The starting design is a 125-residue nanobody that sits against a mostly helical surface of its target, the flagellar secretion chaperone FliS from Pseudomonadota. All structures and binding effects described here are computed, and none has been measured in the laboratory.

Target sequence: MNRNAAQHYQEQQILNATPAERIVLLYNGAIKFLMQARQAIDENNIQERFNNNKRASDIIFYLQDTVDMEKGGEIAQNLYRIYGYMLRRLIDVDMKNDQEAIDDVIAKLQELNASWRKIASGEVSVNQPKGDSAENVTDSDEEKGKQAVSISAIA

Starting design: QVQLQESGGGLVQAGGSLRLSCAASGRIRRNLGMGWFRQAPGKEREFVATISLSDGTTYYTDSVKGRFTISRDNAKNTVYLQMNSLKPDDTAVYYCAAGLVTPMGDGLLIVVDYWGQGTQVTVSS

Residues are numbered sequentially along each chain, not by an antibody scheme. The binder's CDR3 loop supplies much of the interface: L100 lies against target Y62, P103 against target R55, M104 against target G29 and F33, and L109 against target I14. Binder V111 spans target I14, L26 and Y62, binder D113 hydrogen-bonds to that tyrosine, and the backbones of binder L108 and target Q10 pair. In CDR1, R29 forms a salt bridge with target D65, while N31 and L32 meet target F61 and Y62, respectively. Framework residues F37 and W115 cover target L15, and framework F47 rests on target Y9.

In the variant with P103N, G105D and G107S, the predicted interaction with the target is about the same as at the start. Binder D105 gains a salt bridge with target K32 and binder S107 settles against target Q10, but N103 only grazes target R55, where the proline was packed. Gains and losses may cancel, and the starting design remains the running best.

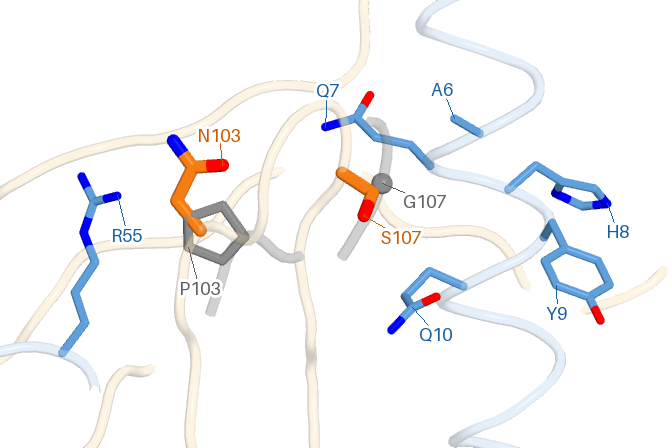
Binder substitutions G107S and P103N are shown near target Q7, H8, Y9, Q10 and R55, with old side chains gray, new ones orange and target residues blue. The close-ups each come from a single predicted structure, whose polar contacts are dashed; the description keeps to bonds found in a majority of the models.

The complex with the binder bearing R29Q, V112A and D113N is likely looser than with the running best. No reliable pose emerges, so the new contacts are unknown. The substitutions remove the charge that paired with target D65 and alter a hydrogen-bond partner of target Y62, but their effects cannot be separated.

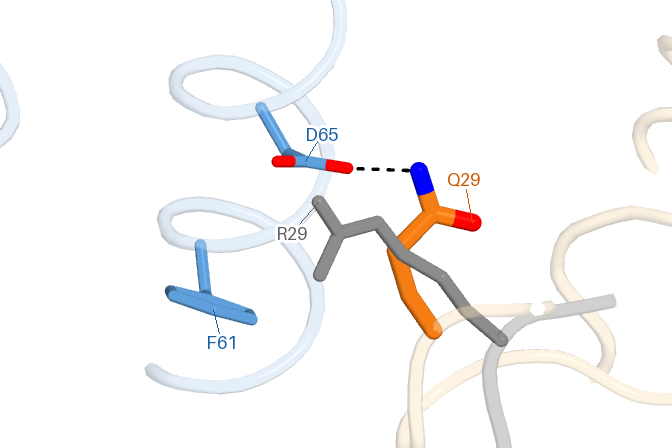
Binder substitution R29Q is shown with target F61 and D65.

For G107T, V111I and D113P, the computation gives weaker binding. The variant cannot be placed with confidence. Proline cannot make the hydrogen bond from binder position 113 to target Y62 and restricts the backbone, while the larger isoleucine may crowd target I14, L26 and Y62. Either could contribute.

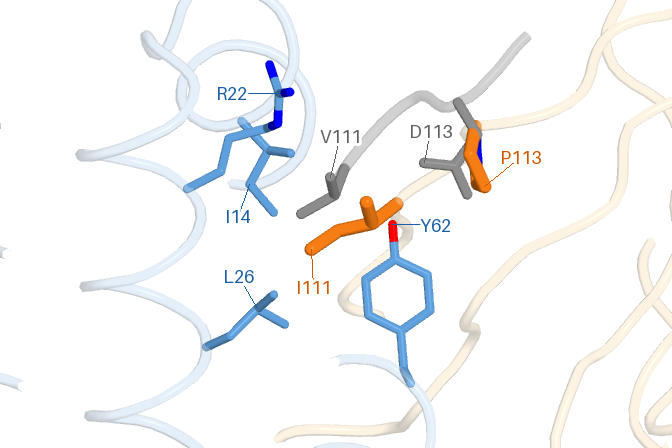
Binder substitutions V111I and D113P are shown with target I14, R22, L26 and Y62.

L100F leaves the binder's predicted hold on the target much tighter. The leucine packed only against target Y62, whereas the phenylalanine also reaches target L26, D58 and I59. The pose shifts, and binder T102 comes to rest on target F33. The larger, flat ring probably fills a mostly hydrophobic recess that leucine left partly empty. This variant becomes the running best.

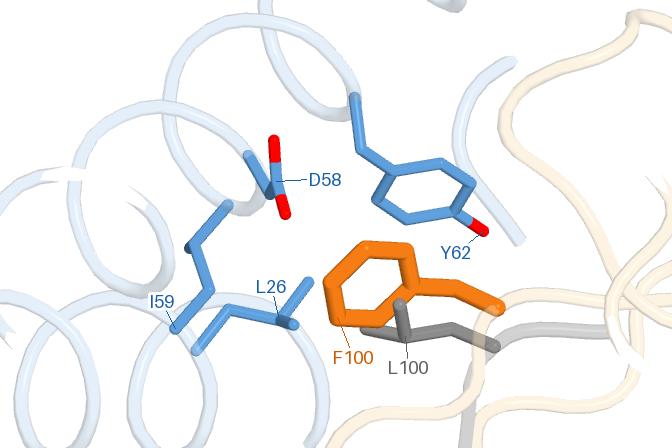
Binder substitution L100F is shown with target L26, D58, I59 and Y62.

In the variant with N31Q, T102G and I110Y, the modelled interaction is greatly weakened. There is no dependable structure to inspect. Glycine removes the side chain that lay on target F33, glutamine lengthens the one beside target F61, and tyrosine adds bulk near target E11 and I14. Any of these might disturb the fit.

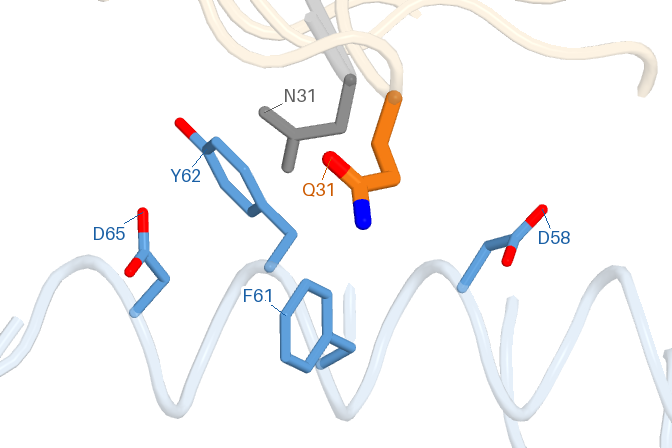
Binder substitution N31Q is shown with target D58, F61, Y62 and D65.

With T102E, L109G and I110Y, the complex is predicted to be far looser than with the running best. Its geometry is again uncertain. Plausible costs include a charge placed beside the nonpolar ring of target F33 and the loss of the leucine that covered target I14. I110Y recurs here, but its own effect is not isolated.

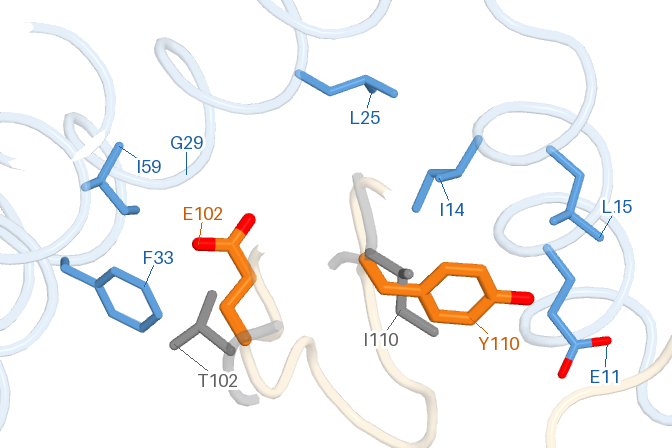
Binder substitutions T102E and I110Y are shown with target residues including E11, I14, G29 and F33.

Computed binding for F100R, P103R and G107T is much weaker. No trustworthy pose is found. Arginine at binder position 100 brings a charge to the site where the ring met target L26 and I59, and arginine at 103 may be repelled by target R55. Both explanations are inferred from the old contacts.

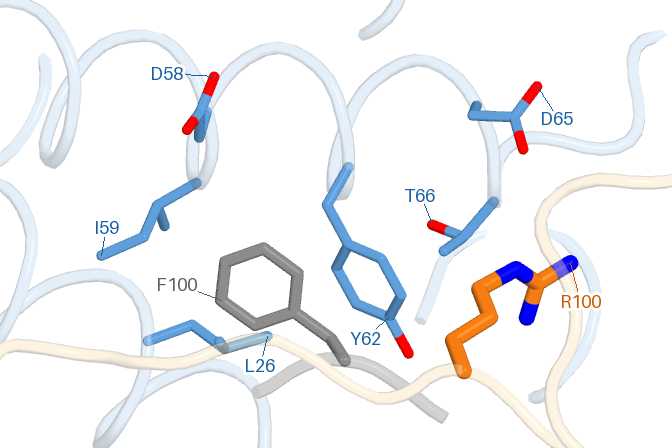
Binder substitution F100R is shown with target residues including L26, D58, I59 and Y62.

P103Q loosens the predicted hold relative to the running best. The proline sat against target R55, while the glutamine only brushes target R55 and F33. The compact ring probably offers both a close fit and a restraint on CDR3 that a flexible, polar side chain lacks.

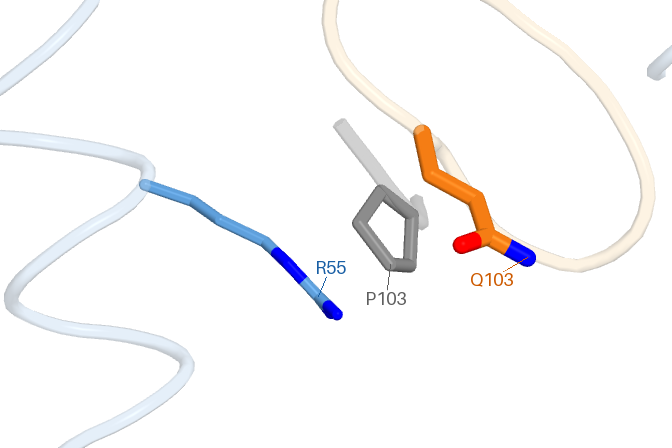
Binder substitution P103Q is shown with target R55.

In the L109I variant, the predicted interaction is greatly weakened. Isoleucine still contacts target I14, as leucine did, but binder T102 loses its packing against target F33. Moving the side-chain branch next to the backbone may reshape the loop, so that even an exchange between isomers is felt several residues away.

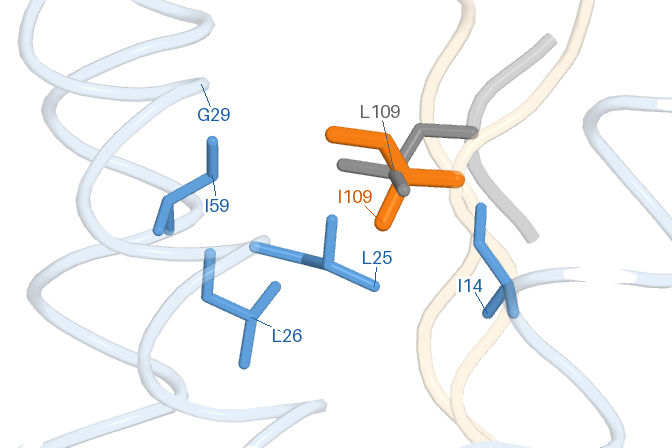
Binder substitution L109I is shown with target I14, L25, L26, G29 and I59.

The binder bearing S52R, P103G and G107S is expected to form a far looser complex than the running best. Its placement is unresolved. Binder S52, in CDR2, had no consistent target contact, so the effect of arginine there is unclear. Glycine at 103 removes the ring that met target R55 and may make CDR3 too mobile.

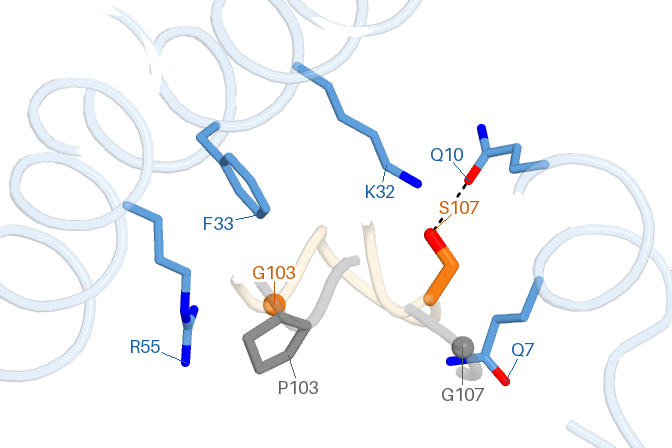
Binder substitutions P103G and G107S are shown with target Q7, Q10, K32, F33 and R55.

For L32Q, the computation gives much weaker binding. Both side chains lie against target Y62, but the pose shifts with glutamine. A flexible amide may be a poorer partner for the tyrosine ring, although the contacts alone do not explain so large a loss.

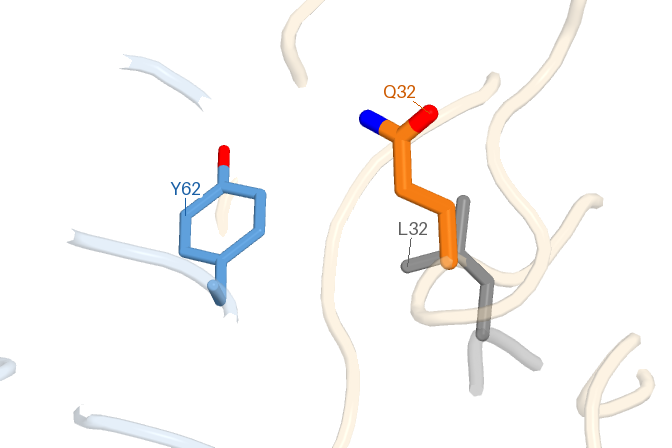
Binder substitution L32Q is shown with target Y62.

R29H leaves the modelled hold much looser. Histidine stays against target D65 but forms no salt bridge. Binder R30 gains contact with target F61, while binder T102 parts from target F33. Because histidine is shorter than arginine and mostly neutral, the result suggests that the charge pair matters more than simple contact.

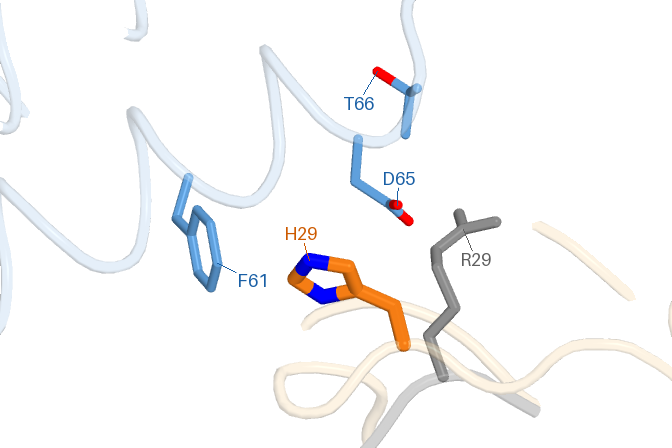
Binder substitution R29H is shown with target F61, D65 and T66.

In the L108I variant, the computed interaction is greatly weakened. Leucine only skims target Q7 and Q10, and isoleucine skims these and target E11, so the local contacts explain little. Binder T102 again loses target F33, which may mean that branching near the backbone distorts this stretch of CDR3.

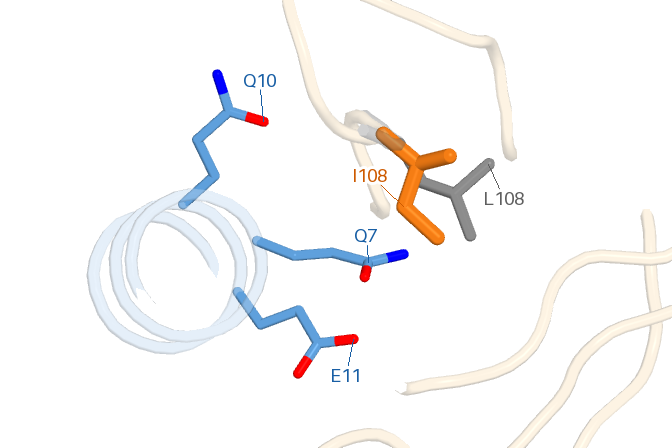
Binder substitution L108I is shown with target Q7, Q10 and E11.

With G105D, G107S and V112F, the complex is predicted to be tighter than with the running best. Binder D105 forms a salt bridge with target K32, where glycine had no stable contact, and binder S107 lightly touches target Q10. Position 112 trades a backbone hydrogen bond to target R22 for hydrophobic packing against target I14.

The pose also shifts. Binder M104 and L109 gain contact with target K32 and L25, respectively, and the backbone of binder L108 bonds to target Q10. Binder N31 gives up its packing on target F61, as binder L32 and V111 do on target Y62. G105D and G107S appeared earlier in a neutral variant, but with a different companion and background, so the gain cannot be assigned to V112F alone. All three substitutions join L100F in the running best.

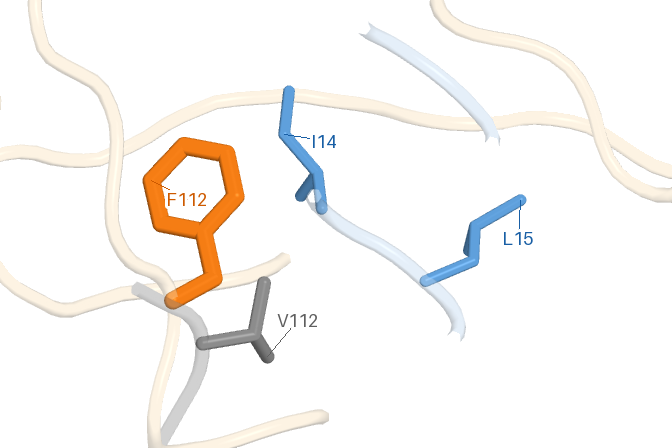
Binder substitution V112F is shown with target I14 and L15.

Computed binding for F100W, P103V and D113T is much weaker. No convincing pose is obtained. Tryptophan may be too large for the space among target L26, D58, I59 and Y62, and valine lacks proline's backbone restraint. Threonine also cannot keep the salt bridge that binder D113 makes with target R22 in the running best. The share of each is unknown.

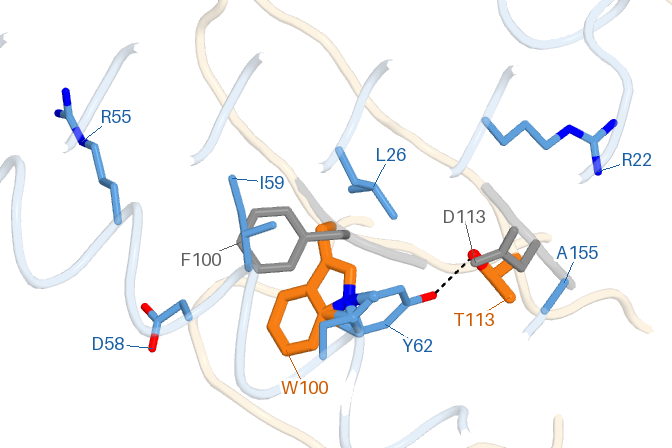
Binder substitutions F100W and D113T are shown with target residues including R22, L26, D58, I59 and Y62.

Y59F, L108I and V111A together leave the predicted hold far looser. Without its hydroxyl, binder position 59 still touches target Q7 but loses the hydrogen bond, and position 108 loses its backbone bond to target Q10. Binder V111 lay against target R22, L25 and L26, whereas the smaller alanine meets target L26 and Y62. Binder L109 gains target L26, and binder F112 exchanges its packing on target I14 for a backbone bond to target R22. L108I was costly alone and may account for part of the loss.

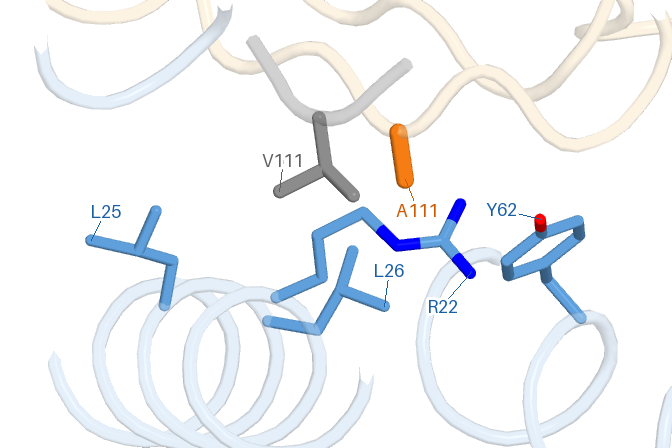
Binder substitution V111A is shown with target R22, L25, L26 and Y62.

In the variant with L32H, Y59W and D113G, the predicted interaction is strengthened. Binder H32 packs against target Y62, which the leucine only grazed in the running best. Binder N31 gains target F61 and Y62, and binder Q1 hydrogen-bonds to the backbone of target S152. In exchange, binder W59 has no lasting contact where tyrosine bonded to target Q7, and binder L109 leaves target L25. Glycine at 113 gives up both the salt bridge to target R22 and the hydrogen bond to target Y62.

The histidine ring may suit the tyrosine, and glycine may let the loops settle closer, but no substitution is isolated and the contacts only partly explain the gain. All three are carried forward.

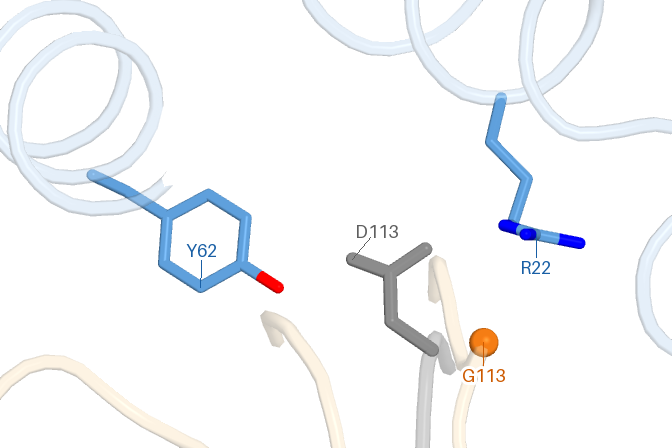
Binder substitution D113G is shown with target R22 and Y62.

The best design overall carries L32H, Y59W, L100F, G105D, G107S, V112F and D113G. It is predicted to bind far better than the starting design, and its interface is modelled with confidence.

Final design: QVQLQESGGGLVQAGGSLRLSCAASGRIRRNHGMGWFRQAPGKEREFVATISLSDGTTWYTDSVKGRFTISRDNAKNTVYLQMNSLKPDDTAVYYCAAGFVTPMDDSLLIVFGYWGQGTQVTVSS

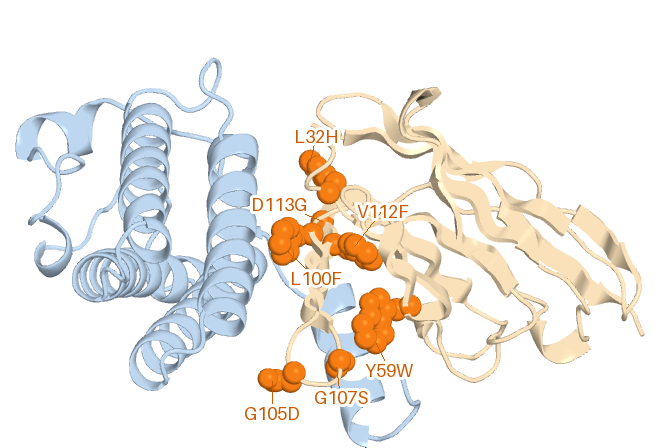
The whole final complex is shown with the target pale blue, the binder pale orange and the side chains that differ from the start as orange spheres.

The predictions favor a binder whose CDR3 covers the nonpolar surface of the FliS helices. The clearest preference is for phenylalanine at binder position 100, against target L26, D58, I59 and Y62. Around it, binder T102 and M104 cover target F33, P103 meets target R55, and V111 lies on target R22, L25 and L26. Hydrophobic binder residues I110, F112, F37 and W115 cover the patch formed by target I14 and L15, while binder N31 and H32 meet the aromatic pair of target F61 and Y62.

Complementary charges surround this core. Arginine at binder position 29, opposite target D65, is the best supported, and binder R27 joins it in the final model. Binder D105 pairs with target K32 and framework E46 with target R3, although neither is tested alone. The polar contacts of binder D113 and Y59 appear dispensable, at least alongside H32.

The predictions disfavor histidine at binder position 29, glutamine at 32 or 103, and isoleucine in place of leucine at 108 or 109. With less certainty, because the substitutions come in groups, they also disfavor arginine or tryptophan at 100, glycine or glutamate at 102, and tyrosine at 110.